Nanobody variants against an actinomycete GCN5-related N-acetyltransferase

Target sequence: MADRARLLSRYRELVLDELPRQARAEGWVVTADHCFGRIVLDHAVQARWYDVLDRRRSPAFAQLDDDRLAAAVALAERIAAEGDPLLRELDAQSLAWRGKRAGGRARPA

Starting nanobody (VHH) sequence: QLQLVESGGGLVQAGGSMRLSCAASRNVLGWVLGWHRQAPGKQRELVAKIIAILTEYADSVKGRFTISRDNTKNTVYLQMNSLKVEDTAVYYCAAFDILSLRTYWGQGTQVTVSS

The predicted pose of the binder on its target:
Amino acid sequence: MADRARLLSRYRELVLDELPRQARAEGWVVTADHCFGRIVLDHAVQARWYDVLDRRRSPAFAQLDDDRLAAAVALAERIAAEGDPLLRELDAQSLAWRGKRAGGRARPA
Amino acid sequence: QLQLVESGGGLVQAGGSMRLSCAASRNVLGWVLGWHRQAPGKQRELVAKIIAILTEYADSVKGRFTISRDNTKNTVYLQMNSLKVEDTAVYYCAAFDILSLRTYWGQGTQVTVSS
Repeated sequence: MADRARLLSRYRELVLDELPRQARAEGWVVTADHCFGRIVLDHAVQARWYDVLDRRRSPAFAQLDDDRLAAAVALAERIAAEGDPLLRELDAQSLAWRGKRAGGRARPA
Repeated sequence: QLQLVESGGGLVQAGGSMRLSCAASRNVLGWVLGWHRQAPGKQRELVAKIIAILTEYADSVKGRFTISRDNTKNTVYLQMNSLKVEDTAVYYCAAFDILSLRTYWGQGTQVTVSS
């Protein structure tokens, strides 16, 4: 459907280009595109995304159904609008799903 | 805090068209926006919703109603075509914050479709 193609395109614009660029310009807690991918995908599936999506099939975000993909794009838009304070909260939760603390060590389950 | 103000309702003949607007008091980019309606004696039902660019519609309005948004105006619209008497209801704008899980509602606008 045209909506899915537009969602995929919007995801790439935000996660791979706009957010990393904005993050570098403003000094946010993470700046690399793969960090934004981690954060957005983990929240889209409410877990470590490696445990839900097939990491061998690229790209991971294309494996989301339409509802979860739309939520991922909406979250990326929220990060762009609200900036580092929101990003810090989302990053901390993503790391918690992975048994880690922000800037710290992994914690076993 | 989010305030939603609907406008555009009123009386219309069956087969006619009407456009509802809902203005948000703040930036709602990244929120789920939607329209619900409640007919007399019935429960409130979802009519249409939009998240990012993904739209969903109740079966009863597919092909006749279109939800859209203008992010520069923080406004969501419902274009209603080929209106039927059964579309008579109070229409409510809704905004759902995907982070806080809170839903905010407008006061509603009456749509009356006469035969």

The site on the acetyltransferase was largely helical. In the starting model, the binder's CDR2 lay over the small side chains of target Ala70, Ala71, Val73 and Ala74 and reached Arg6, Leu7 and Asp66. CDR1 met target Glu77, while CDR3 lay against target Ala74, Leu75, Arg78 and Leu86. Residues are numbered sequentially along each chain, without an antibody numbering scheme. All structures and binding effects here are predictions, and none was measured.

Design 1. L99D, in CDR3, was computed to be unfavorable relative to the start. Binder Leu99 had rested against target Arg78 and Leu86, whereas the aspartate variant could not be placed reliably. Although an acid might pair with arginine, the result suggested that this partly nonpolar patch preferred a hydrocarbon side chain.

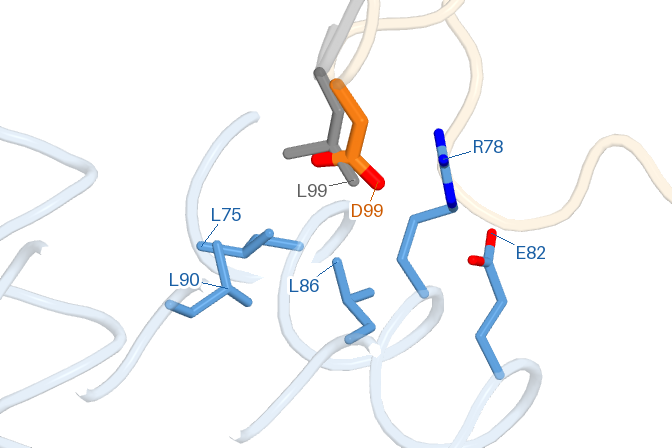
L99D laid onto the earlier pose, with the old side chain gray, the new one orange, and target Leu75, Arg78, Glu82, Leu86 and Leu90 blue. The close-ups each come from a single predicted structure, whose polar contacts are dashed; a bond that most other predictions lack is treated as absent in the text.

Design 2. W31E/A52E was also computed to be unfavorable, leaving the start as the current lead. Binder Trp31 had grazed target Arg78, and binder Ala52 had sat against target Val73. With two glutamates, no dependable binding geometry emerged. Losing the ring or forcing a charge against valine could each have been costly, but the pair did not separate these effects.

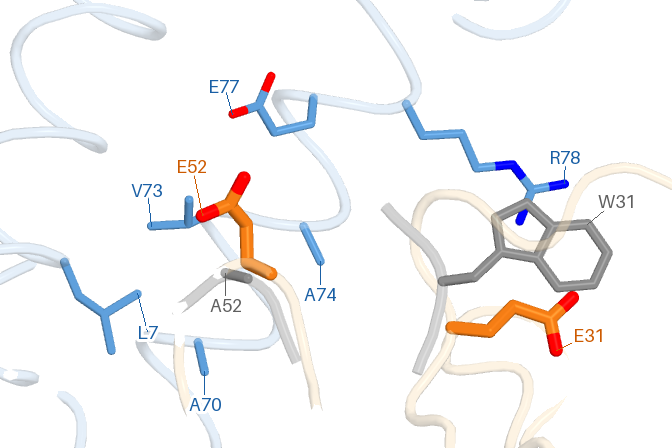
W31E/A52E with target Leu7, Ala70, Val73, Ala74, Glu77 and Arg78.

Design 3. L99I was computed to be favorable and became the current lead. Binder Ile99 kept leucine's contacts with target Arg78 and Leu86 and added Leu75 and Leu90. Branching nearer the backbone apparently fitted this leucine cluster better. Elsewhere, binder Leu54 gained target Asp67, and binder Ile51 lost target Ala74.

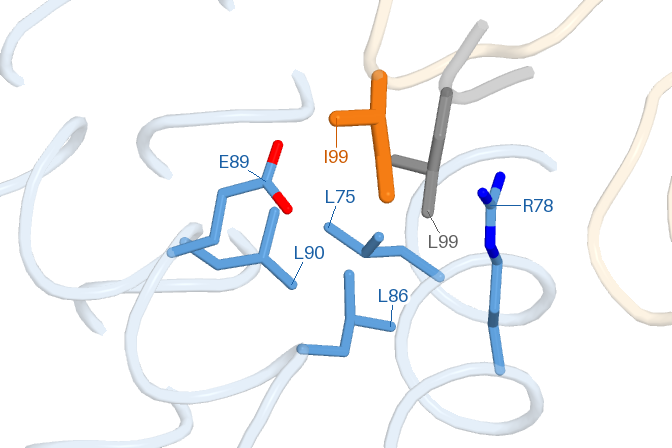
L99I with target Leu75, Arg78, Leu86, Glu89 and Leu90.

Design 4. The CDR1 swap L29Y was computed to be unfavorable and was dropped. In the current lead, binder Leu29 only brushed target Glu77, Arg78 and Ala81. Tyrosine settled against Glu77 alone, so a firmer contact there was not enough. The ring may have been too bulky for this stretch of helix.

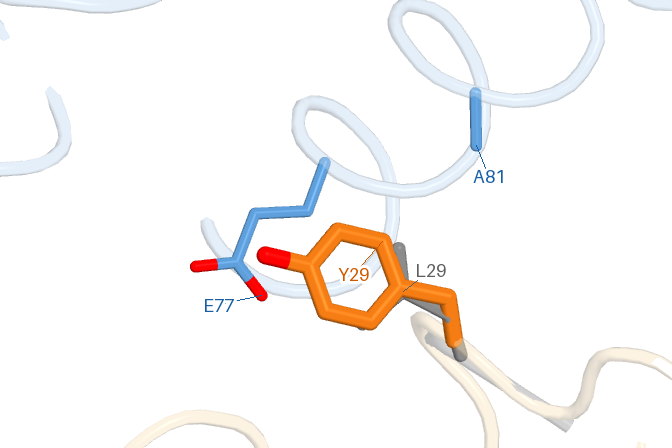
L29Y with target Glu77 and Ala81.

Design 5. For I98Y, the computed effect was unfavorable, and isoleucine stayed. Binder Ile98 had lain against target Leu75. Tyrosine met target Ala71 instead, and binder Trp31 lost its contact with target Arg78. The larger side chain probably gave up a good aliphatic fit and disturbed neighboring packing.

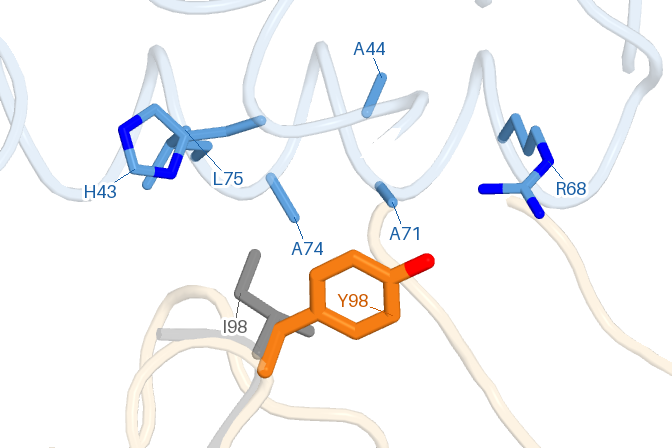
I98Y with target residues including His43, Ala71, Ala74 and Leu75.

Design 6. L54R, in CDR2, was computed to be strongly unfavorable and was not kept. Binder Leu54 had contacted target Asp66, Asp67 and Ala70. Arginine retained Asp66 and Ala70 and formed a salt bridge with Asp67. Binder Arg26 also paired with target Glu82, and binder Ile51 regained target Ala74. These gains did not explain the decline, though stripping water from a charged group can cost more than a salt bridge repays.

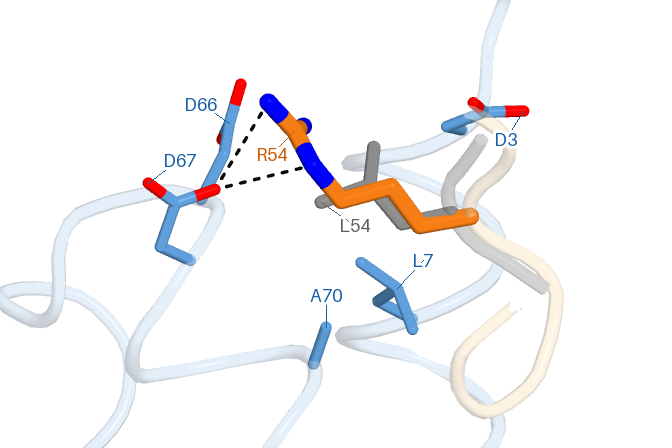
L54R with target Asp3, Leu7, Asp66, Asp67 and Ala70.

Design 7. L29V was computed to be favorable and joined L99I in the current lead. Where leucine had made glancing contacts, binder Val29 sat against target Glu77 and Ala81, suggesting that a compact, beta-branched side chain suited the helix surface. Binder Arg26 gained a salt bridge to target Glu82 and binder Ile51 picked up target Ala74, while binder Leu54 lost target Asp67.

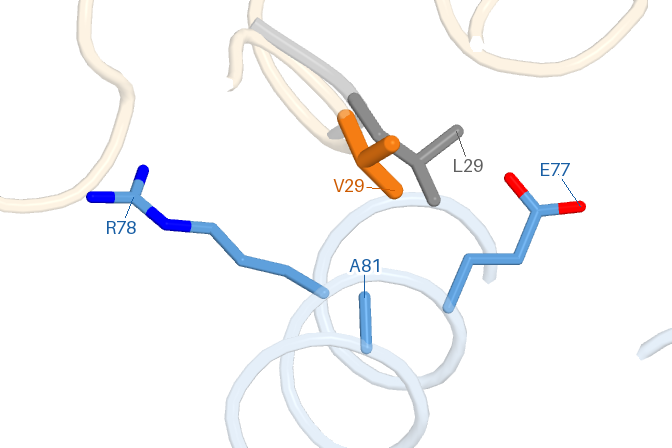
L29V with target Glu77, Arg78 and Ala81.

Design 8. E56N was computed to be neutral, and the current lead stood. Neither glutamate nor asparagine at binder position 56 held a persistent target contact, which was consistent with the charge mattering little here.

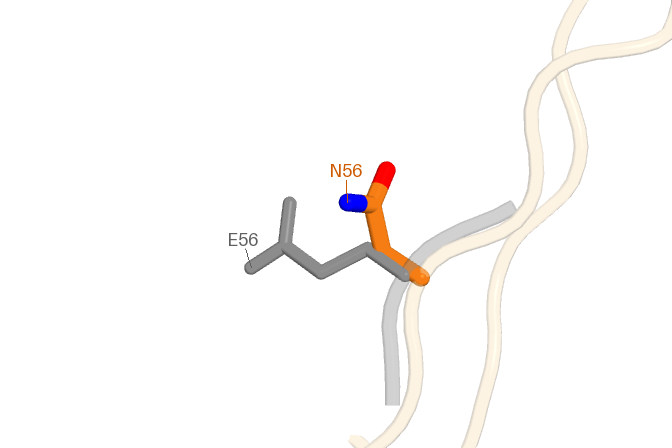
E56N, with no target residue near enough to be drawn.

Design 9. With I51T, the computed result was strongly unfavorable, and the swap was discarded. Binder Ile51 had covered target Ala70, Ala71 and Ala74, but the threonine variant had no reliable placement. These alanine side chains offer a hydroxyl no partner, so a smaller, more polar residue was probably a poor cover for them.

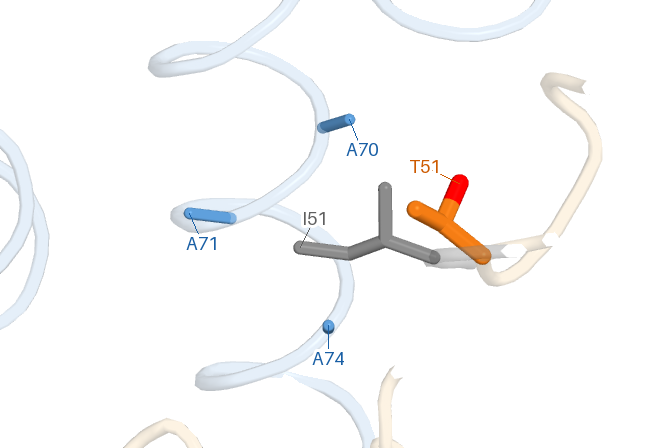
I51T with target Ala70, Ala71 and Ala74.

Design 10. N27D/G30N was computed to be strongly unfavorable and was set aside. Binder Asn27 had only skimmed target Ala81, as binder Gly30 had target Ala74 and Arg78, yet the variant's position on the target became uncertain. Such light contacts explained little. The new acid may have been repelled by target Glu77 and Glu82, or the loop may have needed glycine's small size and flexibility; neither swap was tried alone.

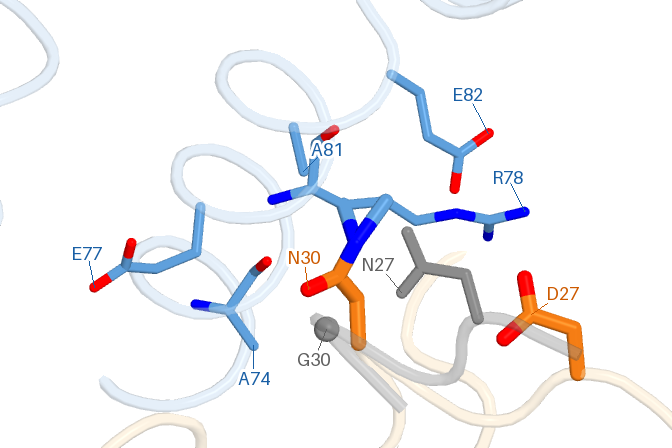
N27D/G30N with target Ala74, Glu77, Arg78, Ala81 and Glu82.

Design 11. D97Q, in CDR3, was computed to be strongly unfavorable, so aspartate stayed. Binder Asp97 had formed a salt bridge with target Arg78, and the glutamine variant gave no trustworthy complex. Glutamine is polar but longer and uncharged, which pointed to the lost charge pair as the likely cause.

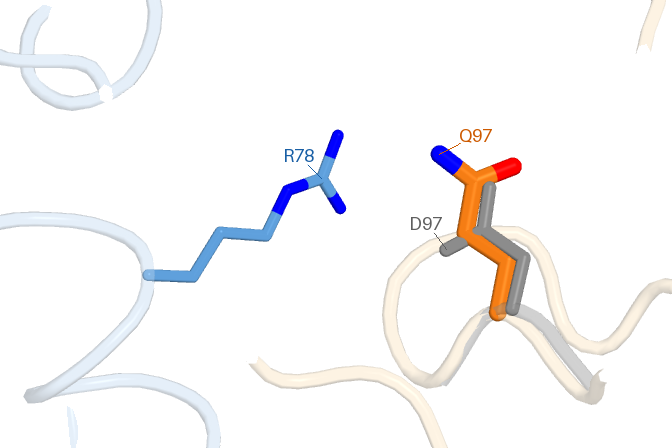
D97Q with target Arg78.

Design 12. At the same position, D97Y was likewise computed to be strongly unfavorable and was dropped. The binder again lacked the acid that had paired with target Arg78 and could not be placed with confidence. An aromatic ring can stack on arginine, but it appeared to be no substitute here.

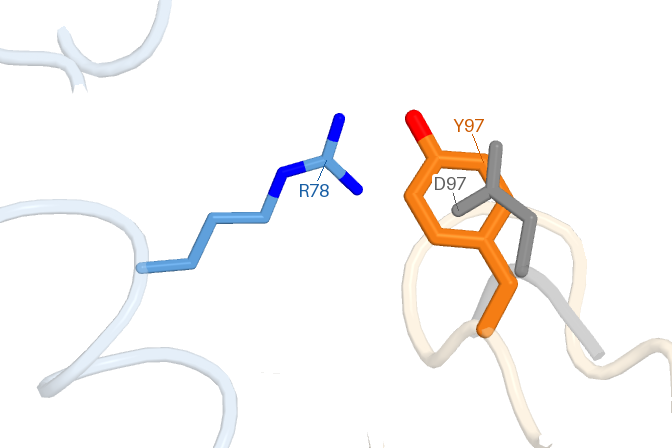
D97Y with target Arg78.

Design 13. V29I/E56N was computed to be favorable, and both swaps entered the current lead. Binder Ile29 kept valine's contacts with target Glu77 and Ala81, while binder Asn56 lightly touched target Asp67. Binder Lys49 gained a salt bridge to that aspartate, binder Leu54 reached target Asp3, and binder Ile51 lost target Ala71 and Ala74. Because E56N alone had been neutral on the same background, the slightly larger, still beta-branched Ile29 was the likelier contributor, although a joint effect remained possible.

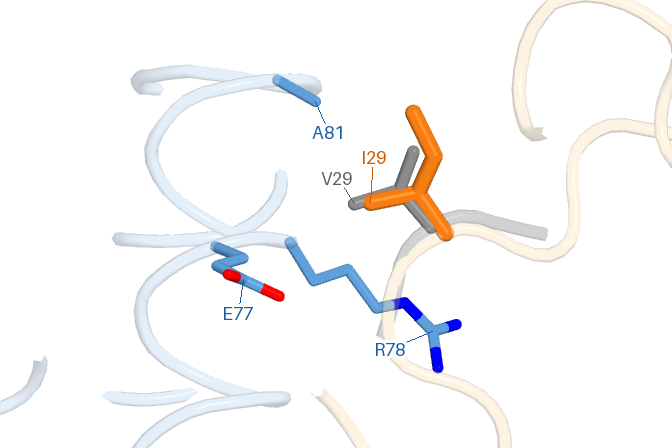
V29I with target Glu77, Arg78 and Ala81.

Design 14. S100P was computed to be favorable and was carried forward. Neither serine nor proline at this CDR3 position made a lasting target contact. Elsewhere, binder Ile51, Leu54 and Ile99 gained target Ala71, Asp67 and Glu89, respectively. Binder Ile29 lost target Glu77, binder Leu54 lost target Leu7, and the salt bridge from binder Lys49 disappeared. This exchange gave no clear explanation, but proline restricts the backbone and may have steadied the loop.

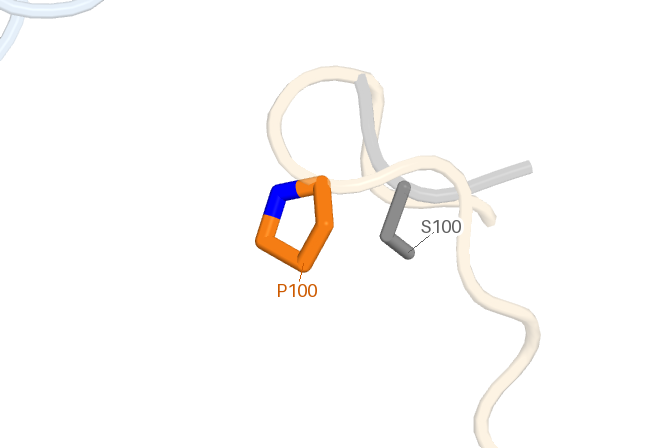
S100P, with no target residue near enough to be drawn.

Design 15. The computed effect of L101I was neutral, and leucine was retained. Binder Leu101 had leaned on target Gln46, in a loop, whereas isoleucine scarcely reached it. That contact therefore seemed to contribute little.

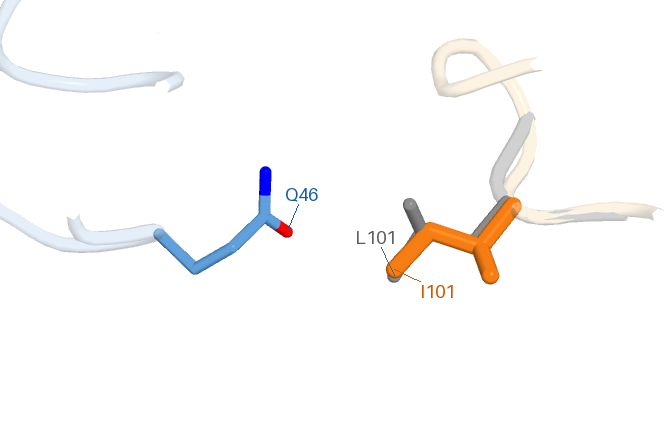
L101I with target Gln46.

Design 16. I51V/L101V was also computed to be neutral, leaving the current lead unchanged. Binder Val51 preserved isoleucine's contacts with target Ala70 and Ala71, while binder Val101 no longer held target Gln46. Valine is close to threonine in shape, so the contrast with I51T suggested that polarity had been the problem, though the backgrounds differed and a second swap was present.

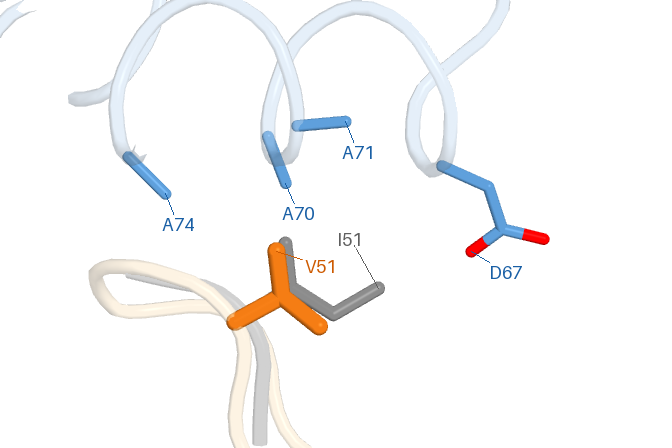
I51V with target Asp67, Ala70, Ala71 and Ala74.

Design 17. W31F was computed to be strongly unfavorable and was not adopted. Both rings lay against target Arg78. The variant even gained contacts from binder Ile29 to target Glu77 and Arg78, plus a salt bridge from binder Lys49 to target Asp67. The contacts thus did not account for the result; tryptophan's broader, more electron-rich ring may have been a better partner for arginine.

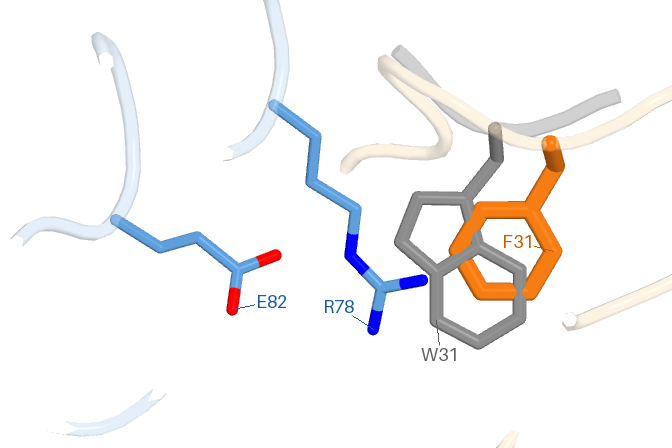
W31F with target Arg78 and Glu82.

The best overall was design 14, which carried L29I/E56N/L99I/S100P relative to the start. It was computed to be far more favorable than the starting nanobody, with a confidently predicted interface.

Final sequence: QLQLVESGGGLVQAGGSMRLSCAASRNVIGWVLGWHRQAPGKQRELVAKIIAILTNYADSVKGRFTISRDNTKNTVYLQMNSLKVEDTAVYYCAAFDIIPLRTYWGQGTQVTVSS

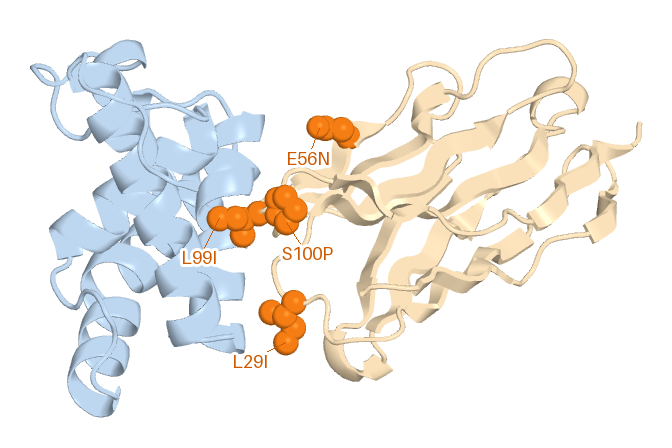
The final complex, with the target pale blue, the binder pale orange, and side chains that differ from the start shown as orange spheres.

The predictions favored a binder that met target Arg78 with both an acid, Asp97, and a large aromatic ring, Trp31. Around these they favored aliphatic side chains: binder Ile98 against target His43 and Leu75, Ile99 against target Glu89 and Leu90, and a beta-branched residue at binder position 29 against target Ala81. Proline was preferred to serine at binder position 100, possibly for loop shape, while position 101 tolerated other aliphatic residues.

In CDR2, the predictions favored nonpolar cover for the alanine-rich helix face, with isoleucine or probably valine at binder position 51 and leucine at 54. Binder Ala52 and Ile53 completed that surface but were never varied alone. Binder Asn56 hydrogen-bonded to target Asp67 in the final model, without evidence of a benefit of its own. The changes to avoid were polar or charged replacements at binder positions 51, 54 and 99, tyrosine at 29 or 98, a smaller ring at 31, loss of the acid at 97, and the pairs W31E/A52E and N27D/G30N. An added salt bridge was not in itself a sign of better predicted binding.